The target is the uncharacterized protein At1g05835 from Arabidopsis thaliana.

Target sequence: AICEGKSSEPAVRQTQVKWREGKKFRVEVMNKCPMCPIINLRLKCQGFPQSLVDPTFLRVLSSSAGNCVVNDGLPLSPMQTLSFNYSNTHQFALRPLSWSFQCE

Starting antibody Fv: VH: EVQLVQSGAEVKKPGASVKVSCKASGYTFTTGVIHWVRQAPGQGLEWIGGIYPKDGITKYRRKFQGRVTMTADTSTSTVYMELSSLRSEDTAVYYCTRVDLSLHHLAFDYWGQGTLVTVSS VL: DVQVTQSPSSLSASVGDRVTITCRSSQSLQYRNGNKYLSWYLHKPGKAPQLLIYGASNRASGVPDRFSGSGSGTDFTLTISSLQPEDFATYYCLQYYGSRYTFGQGTKVEIK

Predicted structure:
Amino acid sequence: AICEGKSSEPAVRQTQVKWREGKKFRVEVMNKCPMCPIINLRLKCQGFPQSLVDPTFLRVLSSSAGNCVVNDGLPLSPMQTLSFNYSNTHQFALRPLSWSFQCE
Amino acid sequence: EVQLVQSGAEVKKPGASVKVSCKASGYTFTTGVIHWVRQAPGQGLEWIGGIYPKDGITKYRRKFQGRVTMTADTSTSTVYMELSSLRSEDTAVYYCTRVDLSLHHLAFDYWGQGTLVTVSS
Amino acid sequence: DVQVTQSPSSLSASVGDRVTITCRSSQSLQYRNGNKYLSWYLHKPGKAPQLLIYGASNRASGVPDRFSGSGSGTDFTLTISSLQPEDFATYYCLQYYGSRYTFGQGTKVEIK
Repeated sequence: AICEGKSSEPAVRQTQVKWREGKKFRVEVMNKCPMCPIINLRLKCQGFPQSLVDPTFLRVLSSSAGNCVVNDGLPLSPMQTLSFNYSNTHQFALRPLSWSFQCE
Repeated sequence: EVQLVQSGAEVKKPGASVKVSCKASGYTFTTGVIHWVRQAPGQGLEWIGGIYPKDGITKYRRKFQGRVTMTADTSTSTVYMELSSLRSEDTAVYYCTRVDLSLHHLAFDYWGQGTLVTVSS
Repeated sequence: DVQVTQSPSSLSASVGDRVTITCRSSQSLQYRNGNKYLSWYLHKPGKAPQLLIYGASNRASGVPDRFSGSGSGTDFTLTISSLQPEDFATYYCLQYYGSRYTFGQGTKVEIK
């Protein structure tokens, strides 16, 4: 099936951005499939509090289990990046957990 | 200035194959997807399929599955579409067109000039 | 596959008229985040098609202001606010939900 190859796993990158006080992190979540939208994208997000992010970007289903929904599970277009920021003293680990490609 | 330049017109007999080329310039070839669209006489536009040249990933409209093959040569920035087992209803103008993945709107923004393929006995 | 149907199949209008063409899909082309997977093209005999509108309402580069798109869900509209002689053409909508593309059957606009 399309985008079931090794390079099609969604990418999550975080970079620290400049700020006056505290730390600010830019999170970029990318659909790496060149042909199909990605839907129902979830991240492993252990300990991430909902108060740090608008739920339309990242919704915390279970902080303790580390289950977060990207973009309310709605599609990201081929090669689209969704970006958001959060402020915290530490960077949280955010990694792809589960996803589907809408290749129909 | 993005350009897609296609090979010239072809005349084929039923049962033969045709291979149409599309040479891209004016953008980084591996950042786009090349799609093929045809128009038979008196008919509307019909999508055939597309290819991502960087990885060779293809997707075809179901009615063409098994008869169409798309390939890319990144060294010459050229995409090829081969249609086999030709029938008279495959007579059409064939267009290549681009989706720029960096723009994320998935529309066909630039088009080749078209290649007339005539299938007749 | 998603089916799209344009209305009308053809129309005749005078220079200066407001023209409206509709495109209806068999399933929603819109997500809750506002993304709409529909585009509009102009096609003249002997020429390649030209992109007019993407994302249902965004005018492509170089496209005159008289062209606008609107709509949501399953119902979409292309409007030409003041028809010009160069607008004689066939217009197509294109859906691209789920990465498979389907054109509407086309609407031929003839100048009276």

All structures and binding effects here were computed, not measured, and may be mistaken.

## Step 1: H:L101F + L:N58T

Predicted binding improved after H:L101F + L:N58T, and this variant became the running best. (H: and L: mark the binder's heavy and light chains, each numbered sequentially; target residues have no prefix.)

In CDR-H3, H:L101 had rested against P34 and M79. Phenylalanine kept both and reached P78, plausibly because a flat aromatic face suits proline rings. The pose shifted, with H:K59 meeting M35 while H:H104 left Q80 and H:L106 left P78. Position L:58 in CDR-L2 made no steady contact before or after, so H:F101 was the likelier contributor, though it was not tested alone.

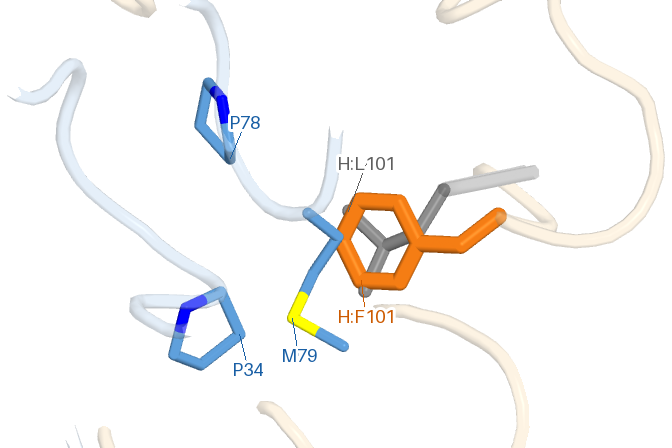
H:L101F beside P34, P78 and M79, with the old side chain in gray, the new one in orange and target residues in blue. Throughout, dashed lines are the polar contacts of just the one model drawn; the discussion ignores those that don't recur across predictions.

## Step 2: H:K59M + L:S99W

Relative to the running best, H:K59M + L:S99W made a poorer predicted binder and was set aside. In CDR-H2, methionine stayed against I2 and M35 but could not replace the lysine's hydrogen bond to the C103 backbone. In CDR-L3, tryptophan exchanged the serine's contacts with M35 and P78 for C36, P37 and the Q102–E104 tail, including backbone hydrogen bonds there. L:R32 also lost its salt bridge to D72. The polar losses may have outweighed the added surface.

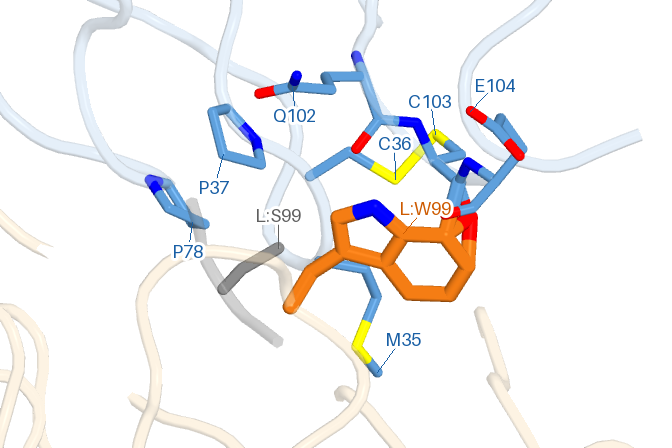
L:S99W with target residues M35–P37, P78 and Q102–E104.

## Step 3: L:S99F

With L:S99F, the modelled complex seemed more tightly bound, and the mutation was carried forward. Serine had touched P78 and hydrogen-bonded to the M35 backbone. Phenylalanine lay across P37, S77 and P78, while H:K59 took up a bond to the M35 backbone. Covering this proline-rich patch without leaving that backbone unpartnered probably explained the gain.

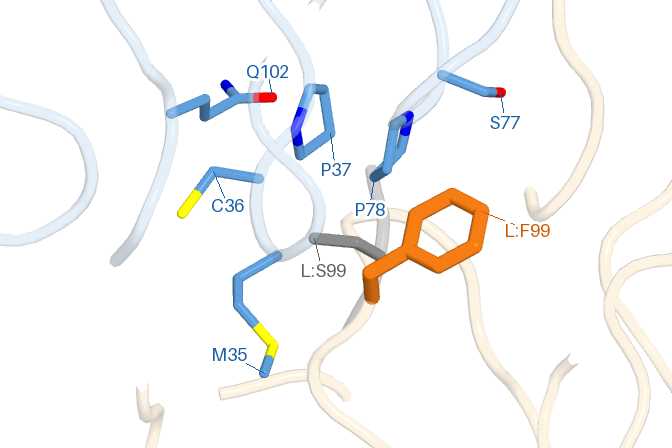
L:S99F with target residues M35–P37, S77, P78 and Q102.

## Step 4: H:T28N + L:F99S

The H:T28N + L:F99S variant was predicted to bind worse and was dropped. Position H:28 in CDR-H1 had no steady target contact with either side chain. The restored serine recovered its M35 backbone bond but gave up the ring's contacts with P37, S77 and P78, and H:F101 slipped off P78. The result was consistent with undoing step 3.

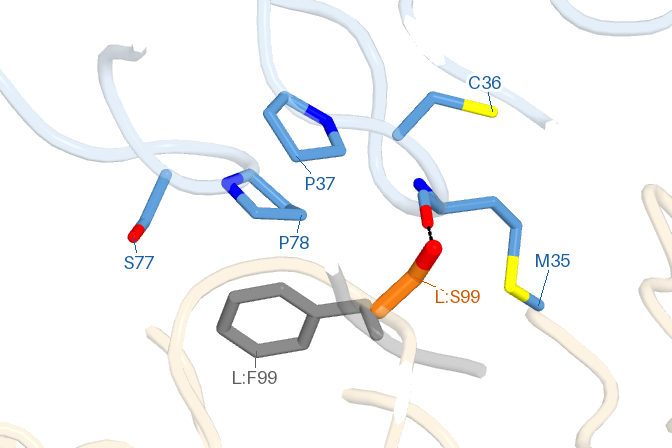
L:F99S with target residues M35–P37, S77 and P78.

## Step 5: H:T31E

After H:T31E, computed binding was reduced, so the running best stood. Neither side chain engaged the target steadily from this CDR-H1 position. Elsewhere, L:F99 traded S77 for M35, L:Y31 gained a hydrogen bond to S77, and L:R32 approached the similarly charged R59. These indirect changes did not clearly explain the loss.

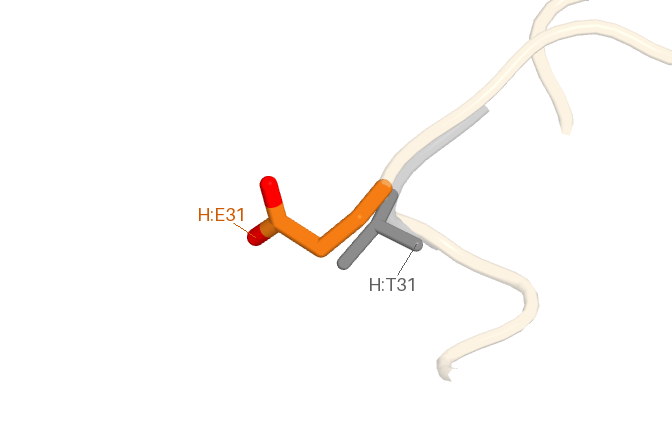
H:T31E, with no target residue near enough to be drawn.

## Step 6: H:G50M + L:F99S

H:G50M + L:F99S gave a far poorer predicted binder than the running best and was discarded. H:G50 in CDR-H2 had only grazed M35, and L:F99 had covered P37, S77 and P78. The variant could not be placed reliably on the target, so its contacts were unknown. Since the step 4 variant also carried L:F99S and suffered less, methionine may have crowded a spot with little room for a side chain.

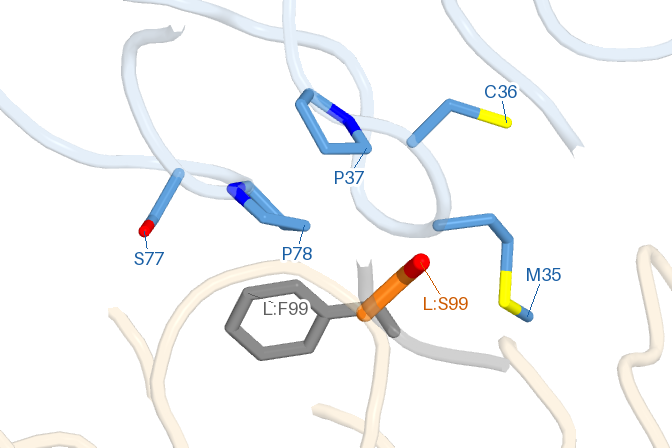
L:F99S shown with M35–P37, S77 and P78 of the target.

## Step 7: L:F99L + L:R100N

With L:F99L + L:R100N, the complex seemed more loosely bound in the prediction, and neither mutation was kept. Leucine lay against Q102 and E104 instead of the proline patch. Its CDR-L3 neighbour, now a neutral asparagine, lost the arginine's salt bridge to E104, and L:Y37 lost its hydrogen bond to S77. Either the missing ring or the missing charge could have been responsible.

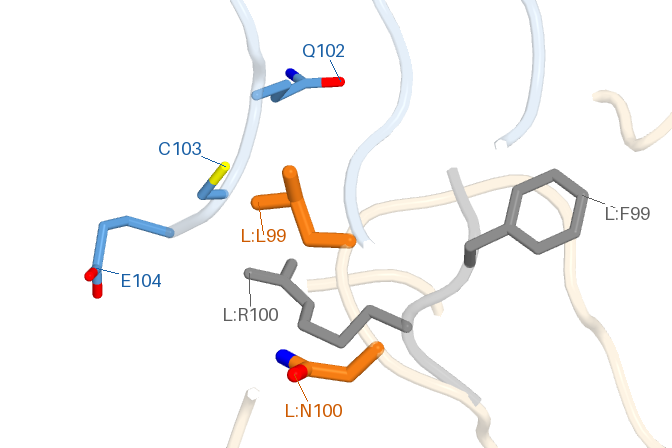
L:F99L + L:R100N near target residues Q102–E104, with the old binder overlaid on the new pose.

## Step 8: H:V33D + H:F101Y

The H:V33D + H:F101Y variant was dropped, with far worse predicted binding. In CDR-H1, aspartate still met M35, putting a charge against a nonpolar side chain that valine had matched. Tyrosine kept P78 and M79 and hydrogen-bonded to the M35 backbone, but lost P34. H:K59 also came away from I2 and M35. The cost of stripping water from the new polar groups was a plausible cause, though the mutations were not separated.

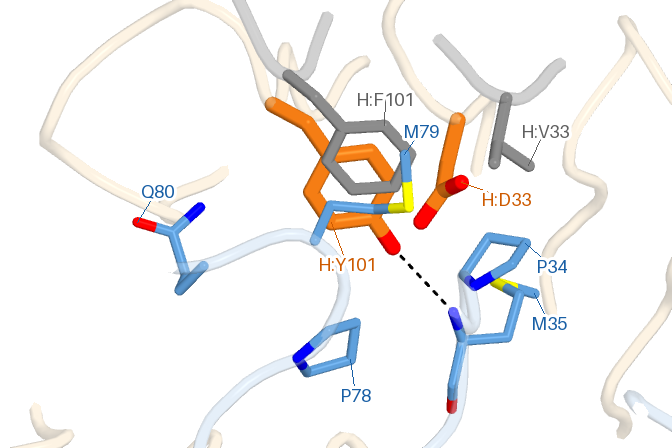
H:V33D + H:F101Y with target residues P34, M35 and P78–Q80.

## Step 9: L:Y96F + L:F99S

Modelled binding after L:Y96F + L:F99S improved, making this the running best. In CDR-L3, L:Y96 had made no steady contact, whereas phenylalanine settled onto P37 and P78, previously covered by L:F99. The serine met M35 and C103 and hydrogen-bonded to the C103 backbone, while L:L29 gained P37 and P75.

This design differed from the step 1 design only by L:Y96F, which pointed to removal of the hydroxyl as the useful change. A ring at L:96 apparently covered the prolines and left L:99 free to engage the tail.

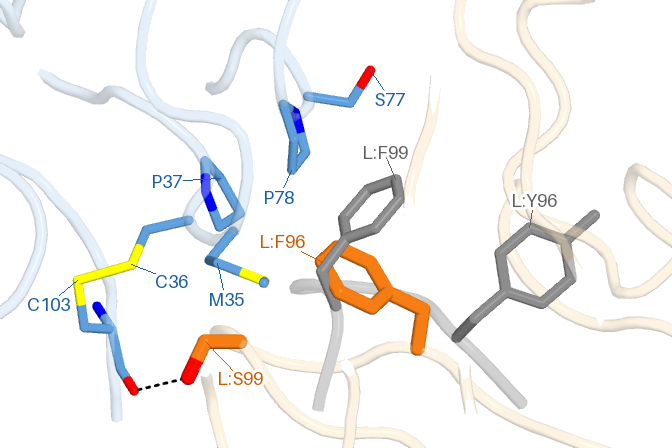
L:Y96F + L:F99S with target residues M35–P37, S77, P78 and C103.

## Step 10: H:T58N + L:L29Q

Relative to the running best, H:T58N + L:L29Q made a roughly equivalent predicted binder and was not adopted. Position H:58 in CDR-H2 only brushed I2 and M35 either way. In CDR-L1, glutamine lost the leucine's contacts with P37, P75 and Q102. However, L:Q30 picked up P75, L:Y31 reached L76 and H:K59 bonded to the C103 backbone, which may have compensated.

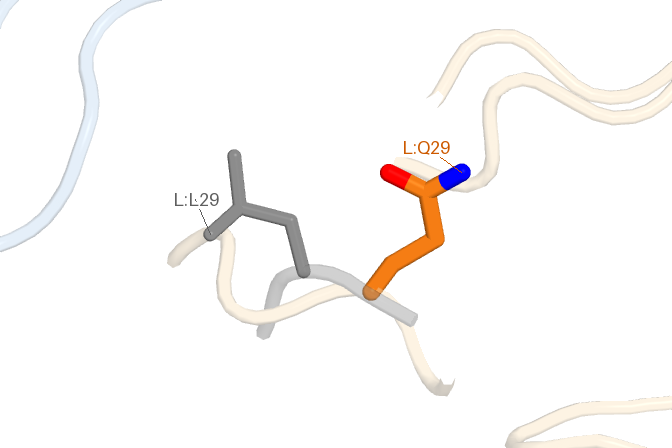
L:L29Q, with the old binder overlaid on the new pose and no target residue close enough to draw.

## Step 11: H:F101I + L:Y31I

With H:F101I + L:Y31I, the computed complex seemed more loosely bound, so both aromatics stayed. H:I101 held M79 but lost P34 and P78, and L:I31 in CDR-L1 held P75 but lost S77. Isoleucine is hydrophobic too, but its compact, branched shape probably could not span what the rings had covered.

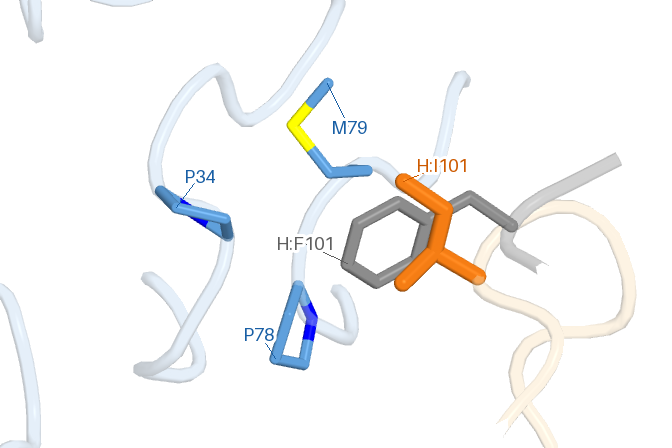
H:F101I with target residues P34, P78 and M79.

## Step 12: L:R32Q + L:F96N

The L:R32Q + L:F96N variant was predicted to bind far worse and was rejected. From CDR-L1, L:R32 had formed a salt bridge with D72, hydrogen-bonded to T56 and N71, and leaned on L74. Glutamine still touched T56 and N71 but hydrogen-bonded only to D72. L:N96 left P37 and P78 and merely skimmed S77, and the pose shifted. Losing a charge pair and a nonpolar anchor together likely accounted for the size of the drop.

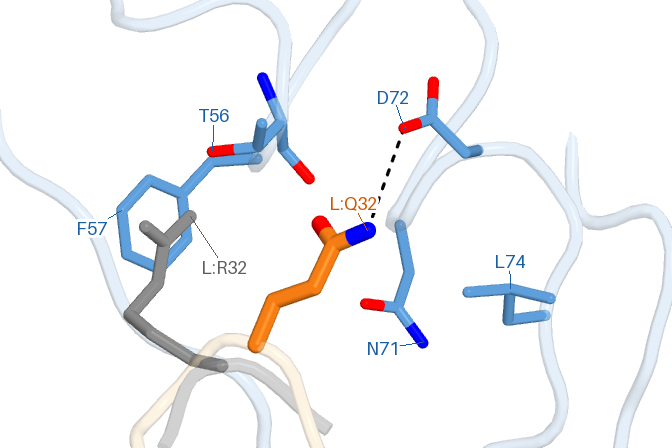
L:R32Q near target residues T56, N71, D72 and L74, with the old binder overlaid on the new pose.

## Step 13: L:F96Y + L:R100T

Predicted binding after L:F96Y + L:R100T was reduced, leaving the running best in place. Tyrosine failed to hold P37 and P78, while H:F101 lost P78 and L:L29 lost P37. L:R100 had by now been only glancing off E104, and threonine made no steady contact. The uncovered prolines therefore seemed the likelier cause.

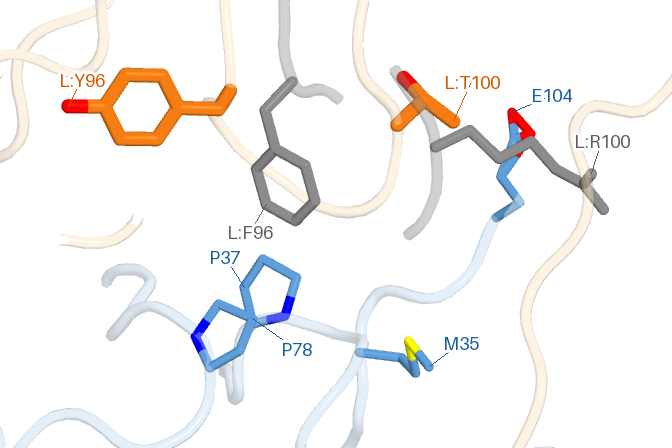
L:F96Y + L:R100T with target residues M35, P37, P78 and E104.

## Step 14: L:G98K + L:S99W

L:G98K + L:S99W made a poorer modelled binder than the running best and was not retained. In CDR-L3, L:G98 had sat lightly against M35–P37 and the tail, whereas lysine met only E104. Tryptophan kept M35 and C103, with a main-chain hydrogen bond to Q102 replacing the serine's bond to C103. H:I57 lost P34 and M35, and H:R62 lost its salt bridge to E104, suggesting that the extra bulk disturbed the neighbouring heavy-chain contacts.

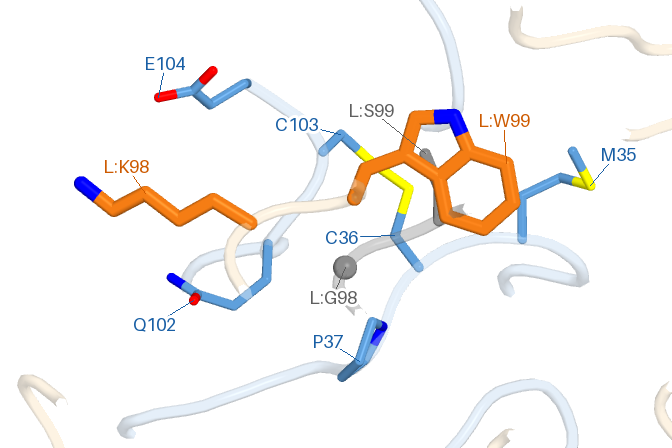
L:G98K + L:S99W with target residues M35–P37 and Q102–E104.

## Step 15: L:L29F + L:F96Y

With L:L29F + L:F96Y, the predicted complex seemed about as tightly bound, and the running best was unchanged. L:F29 kept P37 and Q102 but not P75. Unlike in step 13, L:Y96 stayed on P37 and P78, and it hydrogen-bonded to the M35 backbone. Tyrosine thus appeared tolerable when its surroundings let the ring reach the prolines and find a polar partner.

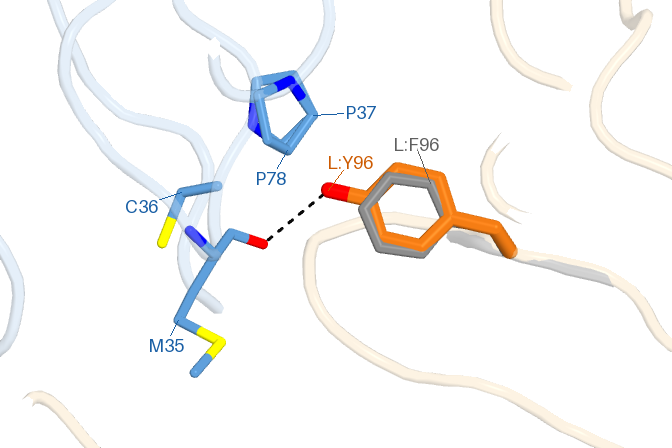
L:F96Y with target residues M35–P37 and P78.

## Step 16: L:Y31Q + L:G98H

The L:Y31Q + L:G98H variant was dropped for weaker computed binding. Glutamine touched L82 in place of the tyrosine's P75 and S77, and histidine, despite its size, only brushed P37 and P75. The pose moved, and L:L29 came off those same prolines. Loss of the ring, crowding at the former glycine, or both may have driven the change.

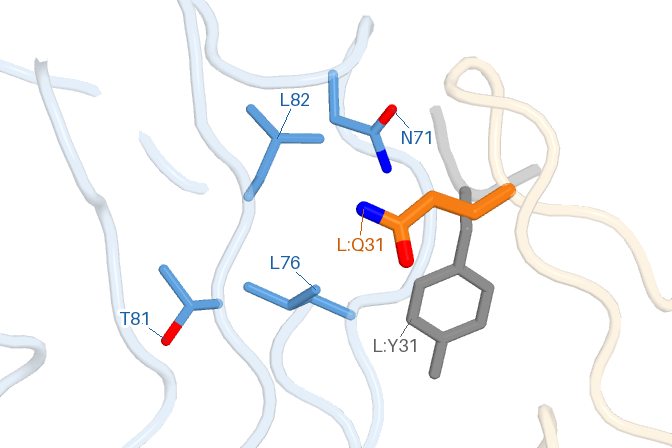
L:Y31Q near target residues N71, L76, T81 and L82, with the old binder overlaid on the new pose.

## Step 17: H:K59L + L:F96I

After H:K59L + L:F96I, expected binding was reduced, and the pair was set aside. Leucine preserved the lysine's contacts with I2 and M35, but isoleucine no longer held P37 and P78. L:S99 and H:I57 both lost M35. The contacts pointed toward the missing ring, although a cost from removing the lysine's charge could not be excluded.

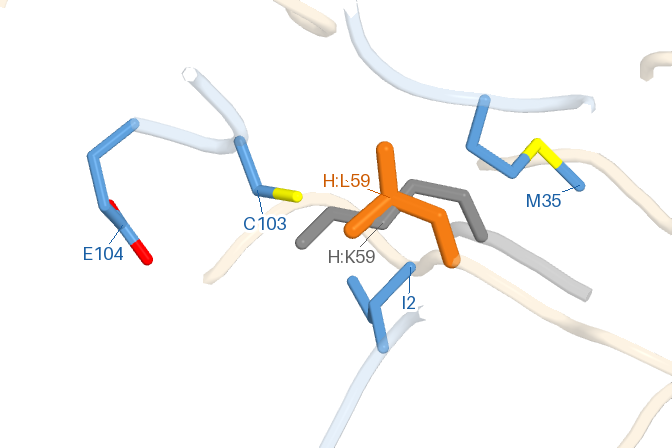
H:K59L with target residues I2, M35, C103 and E104.

## Step 18: L:F96S

Relative to the running best, L:F96S made a far poorer predicted binder and was discarded. Serine lost P37 and P78 and found no steady replacement. The pose shifted, taking H:F101 off P78 and L:L29 off P37 and P75, and new hydrogen bonds to the M35 and C103 backbones did not make up for it. This lone mutation suggested that L:F96 both covered the prolines and kept neighbouring loops seated.

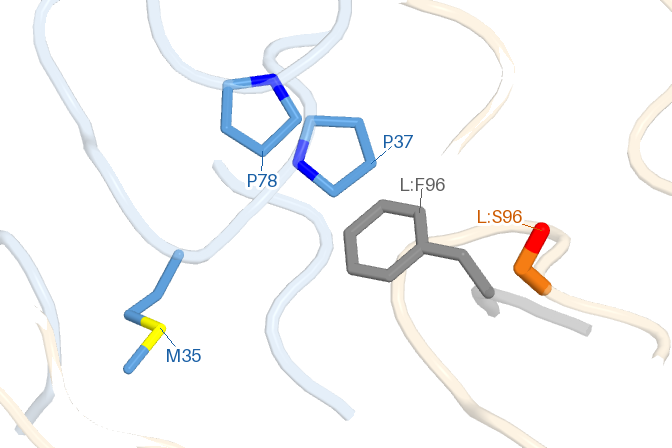
L:F96S with target residues M35, P37 and P78.

## The resulting design

The best design overall came from step 9 and was predicted to bind far better than the start, with a confidently modelled interface. It carried H:L101F + L:N58T + L:Y96F, with L:99 back at its original serine.

Final sequence: VH: EVQLVQSGAEVKKPGASVKVSCKASGYTFTTGVIHWVRQAPGQGLEWIGGIYPKDGITKYRRKFQGRVTMTADTSTSTVYMELSSLRSEDTAVYYCTRVDFSLHHLAFDYWGQGTLVTVSS VL: DVQVTQSPSSLSASVGDRVTITCRSSQSLQYRNGNKYLSWYLHKPGKAPQLLIYGASTRASGVPDRFSGSGSGTDFTLTISSLQPEDFATYYCLQFYGSRYTFGQGTKVEIK

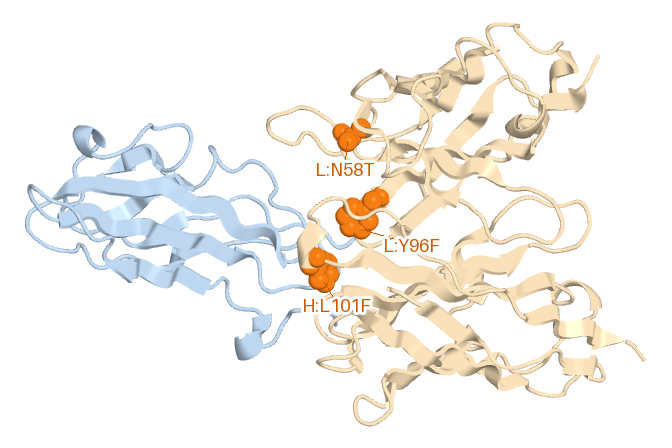
The whole final complex, with the target in pale blue, the binder in pale orange and side chains that differ from the start as orange spheres.

## What the predictions favored

The predictions favored aromatic rings over the target's P34, P37 and P78. The clearest case was phenylalanine at L:96. Serine there was very costly, variants carrying asparagine or isoleucine also fell behind, and tyrosine held level only alongside L:F29. Phenylalanine at L:99 helped while L:96 was a disengaged tyrosine, but phenylalanines at both positions were never tried together. H:F101 across P34, P78 and M79, and L:Y31 on P75 and S77, also appeared preferred, though that evidence came from paired mutations.

Around this core, the favored design set H:V33, H:I57 and H:K59 against M35, and H:Y52 against P34. Polar contacts completed it: L:R32 with D72, the framework residue H:R62 with E104, L:Y37 with S77, and the small L:S99 with the C103 backbone. L:29 appeared tolerant of change, and the E104 salt bridge was lost in some variants that held level.

The predictions argued against stripping rings from the proline patch and against glutamate at H:31. With less certainty, because other mutations came along, they also disfavored a charge at H:33, bulky replacements for H:G50 and L:G98, tryptophan at L:99, and neutral replacements for H:K59, L:R32 and L:R100.